# Side-chain changes in a minibinder against the thioesterase YbgC

The starting design is an 86-residue minibinder set against the acyl-CoA thioester hydrolase YbgC from Planctomycetota. Every structure and binding outcome described here is computed rather than measured.

Target sequence: MLSEHSTELRVRYDECDPMGLVHHSNYLRYMEIARTELFRASGGNYRDLEASGLFVVVVRIECNYRQPAKYDDLLTIHVQIDRVTEAKIEQSYRVERDGLSLLTAKITLAVINSAGRPQRIPDSLR

Starting design: SDALQRVVAAEPDEVGDPIPGFPGLWLLLDDDVGDGRTTYSASVFKRKNYAVISEITEDTADEALRRMDEWLKANRARVEAAVASN

Predicted complex (target, then binder):
């Protein structure tokens, strides 16, 4: 499993309020895209994991909003795996435009089975 | 007693345990090794959406579980309200 990854994305019109500023909830979607691409770059994909009966869930998010992103900004989303315990994955995120930090975040993930019960982090996510 | 404990009969890879008296929660006991020491975290999650309600970290698993049990009992009404909300 790679320990970090960077993903670029362009802010779309429907992600913004009438002033052209990104609604804060869309940063969660941007970060989900980035961790999905981290797993893909590591040789995995969530469809195969889910077909095996395992599902990644977010159990905690902490965000620090520094400056707003705007319509048509090109964002670079950096994700880093800080720690993997028996039951949790802790990740740090940074959202940048032209090297300027717009948002930092920490996200804690867990894995559940098809019965909704927490499971040990599988080796494919370590 | 109603003391928190790991469920011995859980499937090999299952780490979440039921909490007596709190059917809407999962208990998760986890360990963290860093800087040459081990600490233990007892976390409680909403089953509905896996949001963390409380987490207590101690130097032993027994102390983390004991403190979480005390916290749950002392905060029952608040916990039940949190479990009922989205």
């Amino acid at each position: 499993m790679l320990s970090e990854h960077s993903t670029e994305l362009r802010v779309r019109y429907d992600e913004c309020d009438p002033m052209g500023l990104v609604h804060h909830s869309n940063y969660l979607r941007y970060m989900e895209i980035a961790r999905t691409e981290l797993f893909r770059a590591s040789g995995g994909n969530y469809r195969d994991l889910e077909a095996s009966g395992l599902f990644v869930v977010v159990v905690r998010i902490e965000c620090n909003y520094r400056q707003p992103a705007k319509y048509d900004d090109l964002l670079t989303i950096h994700v880093q795996i800080d720690r993997v315990t028996e039951a949790k994955i802790e990740q740090s995120y940074r959202v940048e435009r032209d090297g300027l930090s717009l948002l930092t975040a920490k996200i804690t993930l867990a894995v559940i089975n098809s019965a909704g019960r927490p499971q040990r982090i599988p080796d494919s996510l370590r | 007693s109603d003391a928190l404990q790991r469920v011995v009969a859980a499937e090999p890879d299952e780490v979440g345990d039921p909490i007596p008296g709190f059917p809407g929660l999962w208990l998760l006991l986890d360990d963290d090794v860093g800087d040459g020491r081990t600490t233990y975290s007892a976390s409680v999650f909403k089953r509905k959406n896996y949001a963390v309600i409380s987490e207590i970290t101690e130097d032993t698993a027994d102390e983390a579980l004991r403190r979480m049990d005390e916290w749950l009992k002392a905060n029952r009404a608040r916990v039940e309200a949190a479990v009922a909300s989205n």

The binder's loop from D13 to D17 lies along target R117 to R120, with acidic side chains pairing with R117. On the binder's first strand, W26 rests against target R117 and P118, while L28, D30 and D32 follow target R83 to K88. Binder S43 and E55 engage target K88, and binder F45, Y50 and V52 cover a nonpolar patch formed by target V57, V59 and I112.

Each variant changes the incumbent, the best binder design so far, and is compared with it.

## 1. S43->W

S43, on the binder's second strand, hydrogen-bonds to target K88. With tryptophan here, computed binding goes down sharply. The variant has no reliable placement on the target; the indole probably cannot fit where the small hydroxyl sits.

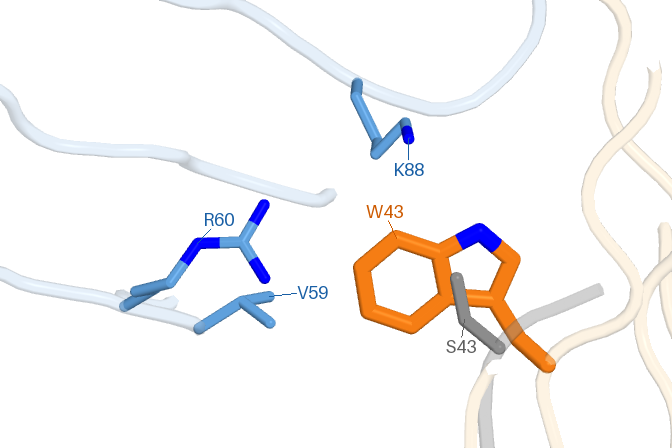
S43->W near target V59, R60 and K88, with the old side chain gray, the new one orange and target residues blue. Here and below, any dashes link polar atoms that lie close in one sampled model; the text counts only contacts that most of the models share.

## 2. W26->Y

Binder W26 hydrogen-bonds to the backbone of target G116 and lies against R117 and P118. Tyrosine is strongly disfavored by the calculation, and no dependable complex emerges. A phenol likely cannot reproduce both the indole's broad face and its hydrogen-bond geometry.

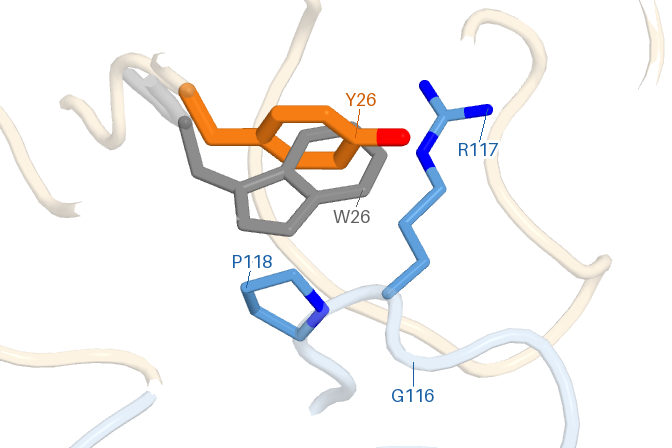
W26->Y, laid onto the earlier pose, beside target G116, R117 and P118.

## 3. D30->R

Binder D30 hydrogen-bonds to target T85 and the E86 backbone, and touches A87. The arginine variant is far inferior by the score. Its position is uncertain, plausibly because a long donor cannot replace a short acceptor tucked against this target loop.

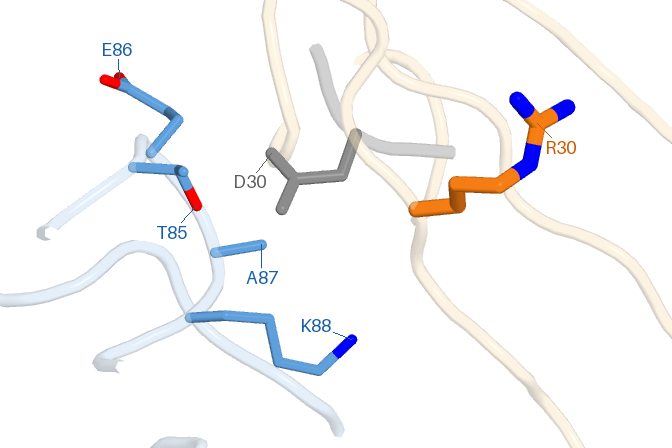
D30->R with target T85, E86, A87 and K88.

## 4. E14->K

In the binder's loop, E14 forms a salt bridge with target R117 and a hydrogen bond with N113. Reversing its charge sends computed binding steeply down. The prediction finds no convincing arrangement, and repulsion between lysine and target R117 is the likely cause.

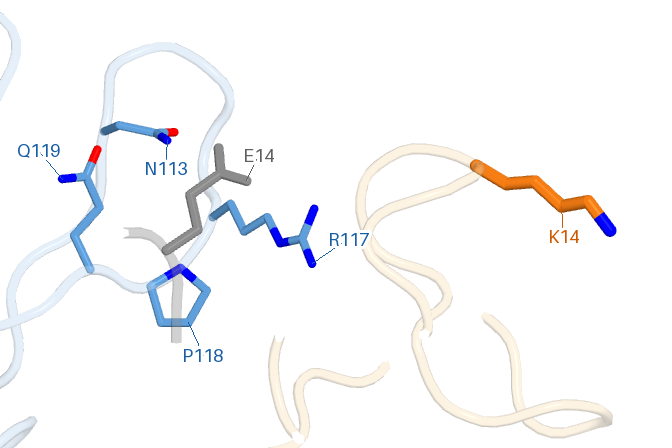
E14->K, superimposed on the earlier pose, near target N113 and R117.

## 5. D17->W

D17, in the same binder loop, also forms a salt bridge with target R117. Tryptophan is strongly favored by the calculation, and this variant becomes the incumbent.

The new ring only grazes target R117, but its surroundings shift. Binder E11 now pairs with that arginine, V15 touches target A87 and loses its backbone bond to P118, E14 releases target N113, and D13 alters its bond to target R120. The gain may come from this resettling, since the ring's own contact explains little.

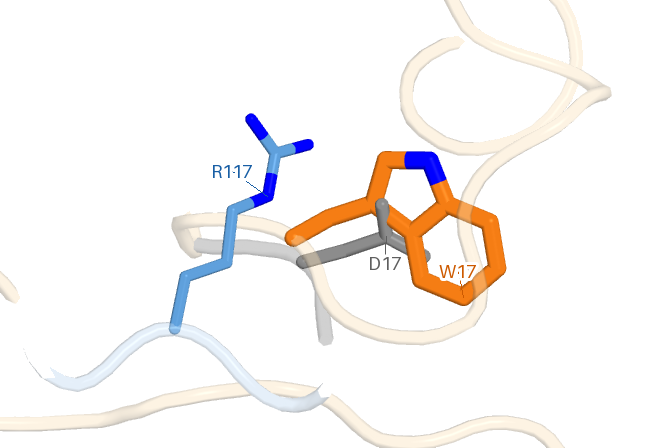
D17->W beside target R117.

## 6. G34->E

G34, on the binder's first strand, has no lasting contact with the target. Glutamate leaves computed binding about level and is not kept. It brushes target R83 while binder D31 meets target E86, contacts apparently too marginal to matter.

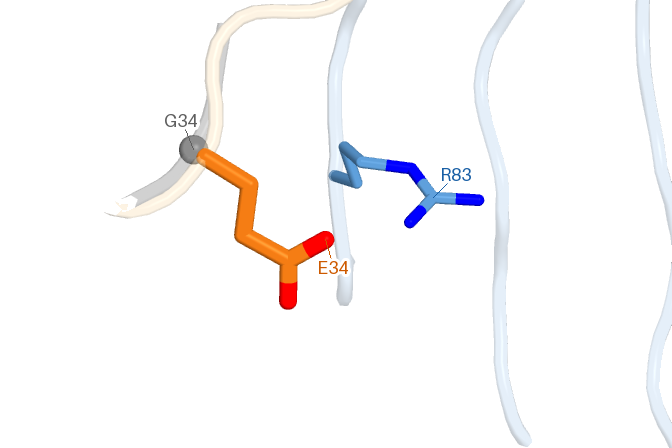
G34->E near target R83.

## 7. L28->Y

In the incumbent, first-strand L28 sits against target A87 and P118. Tyrosine is inferior by the score. It retains both, reaches target K88 and hydrogen-bonds to the A87 backbone, but binder Y50 leaves target V57. The larger ring may gain local contacts at the expense of overall fit.

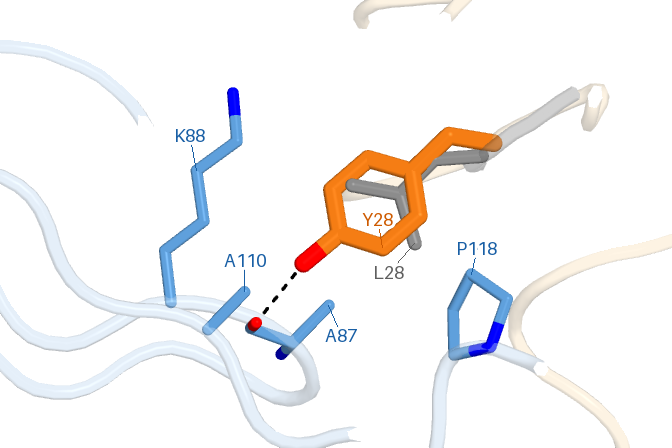
L28->Y among target A87, K88, A110 and P118.

## 8. D31->R

Binder D31, on the first strand, holds its negative charge close to that of target E86. Computed binding goes up greatly with arginine, and the change is carried forward. R31 lies against target E86, and their backbones hydrogen-bond. Binder D30 also gains target K88, while L28 loses target P118. Replacing repulsion with complementary charge is the likeliest explanation.

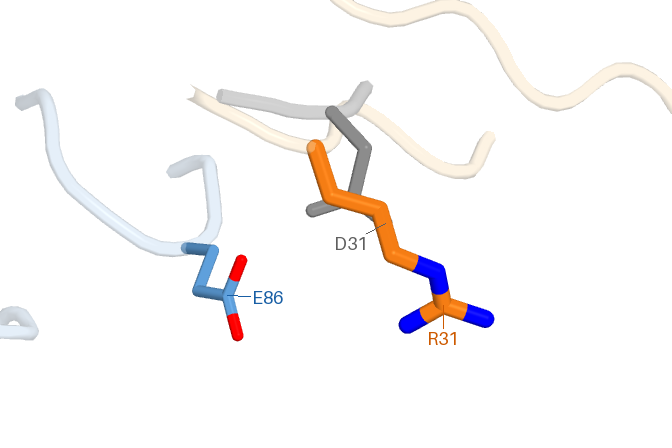
D31->R beside target E86.

## 9. V7->A

V7 belongs to the binder's first helix, away from the interface. The calculation is indifferent to alanine, so valine stays. Neither residue holds a target contact, which presumably explains the tie.

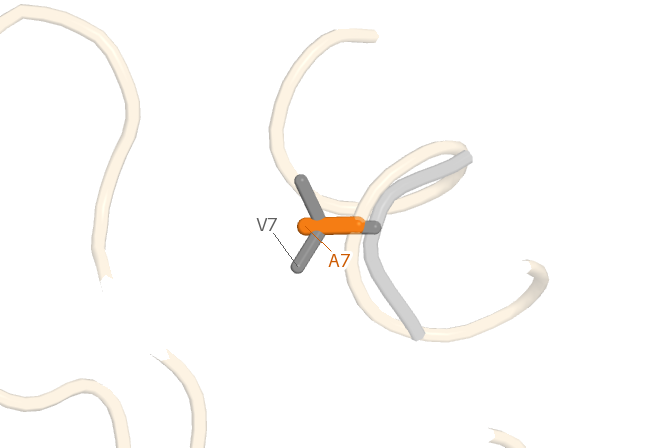
V7->A, with no target residue close enough to draw.

## 10. V52->E

Binder loop residue V52 leans on target V59. Glutamate is superior by the score and joins the incumbent. It keeps that contact, restores a backbone hydrogen bond to V59 seen in the starting design, and forms salt bridges with target R60 and K88, though binder D30 slips off K88. A longer, polar side chain seems to suit this basic border of the nonpolar patch.

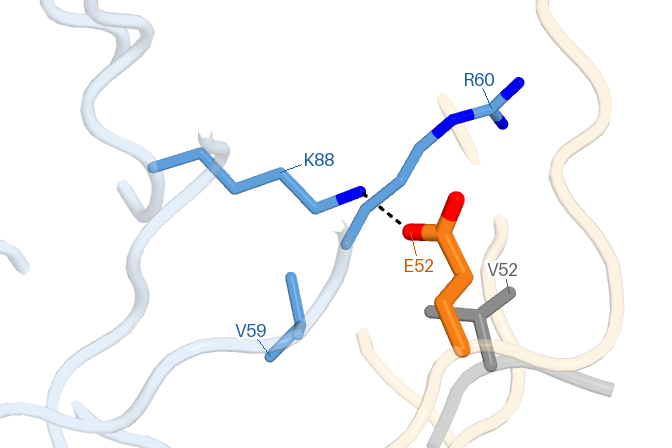
V52->E with target V59, R60 and K88.

## 11. Y50->V

Y50, in a binder loop, covers target V57 and I112. With valine, computed binding goes down. Both contacts survive, but binder F45 comes off target P118, and E52 no longer nestles against target V59. The branched side chain may disturb how its neighbors sit.

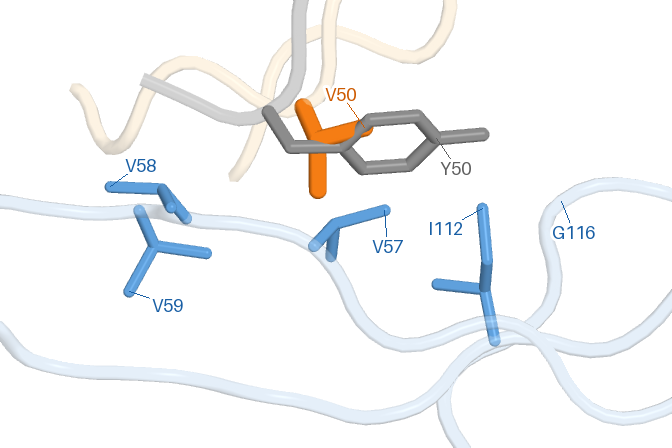
Y50->V against target V57, V59 and I112.

## 12. Y50->A

This change removes the same binder ring from target V57 and I112, leaving a methyl group. The variant roughly ties the incumbent by the score and is not adopted. Alanine touches only target V57, and binder F45 again loses target P118. The ring appears dispensable, so valine's penalty probably reflects shape more than lost size.

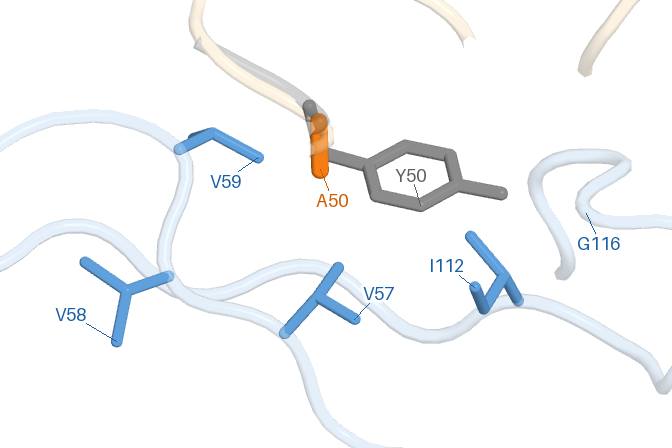
Y50->A facing target V57, V59 and I112.

## 13. E14->Q

Binder E14 lies along target R117 in a salt bridge. Computed binding holds steady with glutamine, and the incumbent stands. The amide stays against the arginine and hydrogen-bonds to it. Taken with the lysine variant, this suggests that the position tolerates losing its negative charge but not gaining a positive one.

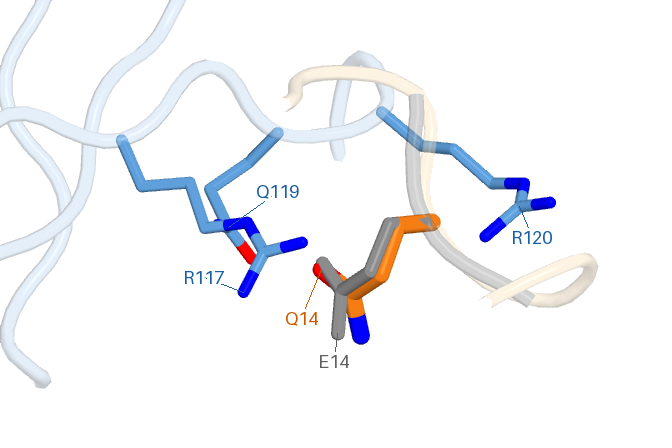
E14->Q near target R117, Q119 and R120.

## 14. D13->E

Binder loop residue D13 holds target R120 through a backbone hydrogen bond. Glutamate is neither favored nor disfavored by the calculation, so aspartate remains. The bond persists, and likely depends little on side-chain length.

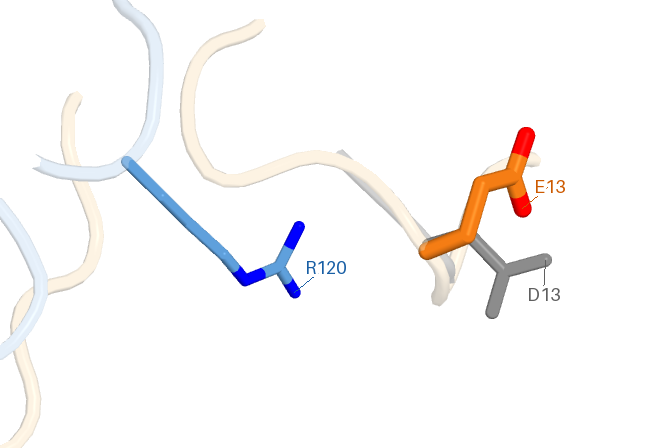
D13->E beside target R120.

## 15. Y50->H

Histidine replaces the binder tyrosine lying over target V57 and I112. Computed binding is essentially unmoved, and tyrosine is retained. The smaller ring keeps only target V57, while binder V15 picks up target P118. As with alanine, reaching target I112 seems optional.

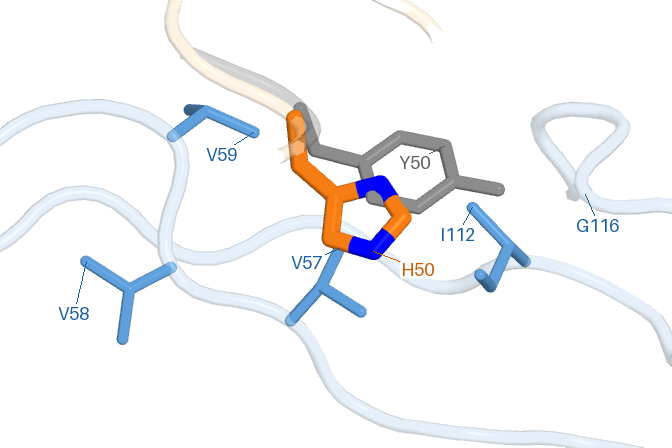
Y50->H near target V57, V59 and I112.

## 16. E52->Q

Binder E52 bridges target R60 and K88 and bonds to the V59 backbone. By the score, glutamine is about equal, leaving the incumbent in place. It preserves the contacts with target V59 and hydrogen-bonds to K88. The advantage over valine may therefore owe more to backbone pairing and polar contact than to charge.

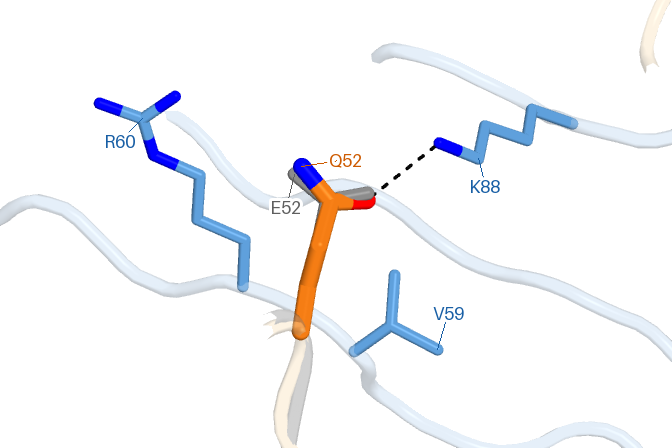
E52->Q with target V59, R60 and K88.

## 17. F45->V

F45, on the incumbent's second strand, touches target P118. The calculation disfavors valine, which makes no sustained target contact. Binder E11 loses target R117 and L28 loses target A87, while D13 and V15 return to their starting backbone bonds. Since Y50->A loses the same proline contact without penalty, the phenyl ring probably matters by supporting the surrounding interface.

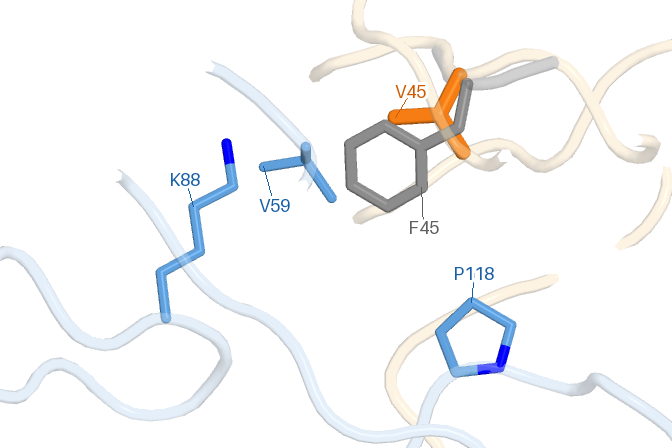
F45->V among target V59, K88 and P118.

## 18. E11->Q

Binder loop residue E11 forms a salt bridge with target R117. Glutamine makes no clear difference to computed binding and is not carried forward. It hydrogen-bonds to the same arginine, apparently an adequate substitute.

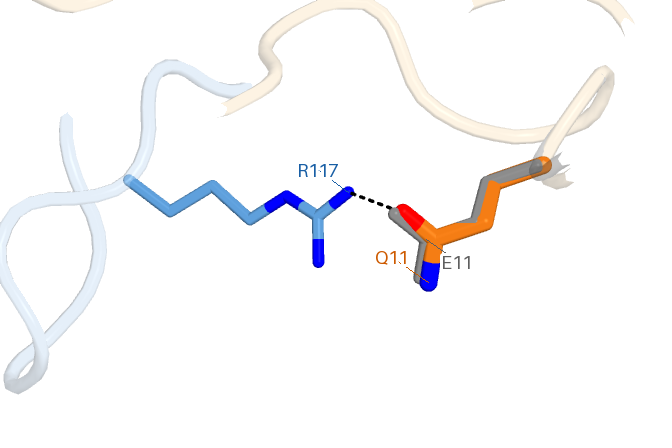
E11->Q beside target R117.

## The final design and what the target favors

The best design carries D17->W/D31->R/V52->E. Its computed binding is far above that of the start, and its interface is predicted with confidence.

Final design: SDALQRVVAAEPDEVGWPIPGFPGLWLLLDRDVGDGRTTYSASVFKRKNYAEISEITEDTADEALRRMDEWLKANRARVEAAVASN

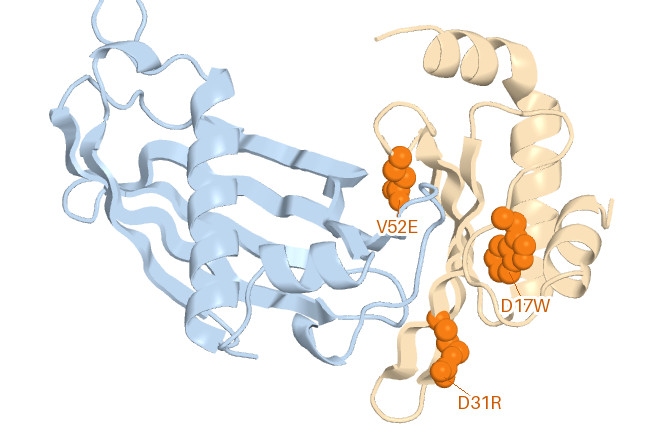
The whole final complex, with the target pale blue, the binder pale orange and side chains that differ from the start as orange spheres.

The predictions favor a binder that keeps W26 against target G116 to P118, a short acceptor at D30 against target T85 to A87, and a small polar S43 by target K88. Binder L28 and F45 supply nonpolar support, and enlarging the former or shrinking the latter lowers computed binding.

Around these, the calculation prefers arginine at binder position 31 opposite target E86, and glutamate or glutamine at 52 near target V59 and K88. It also prefers tryptophan to aspartate at binder position 17, perhaps through loop shape. Binder positions 11 and 14 accept an acid or an amide facing target R117, and position 50 accepts tyrosine, histidine or alanine.

The predictions argue against like charges facing target E86 or R117, and against tyrosine at binder position 26, arginine at 30, tryptophan at 43 and valine at 50.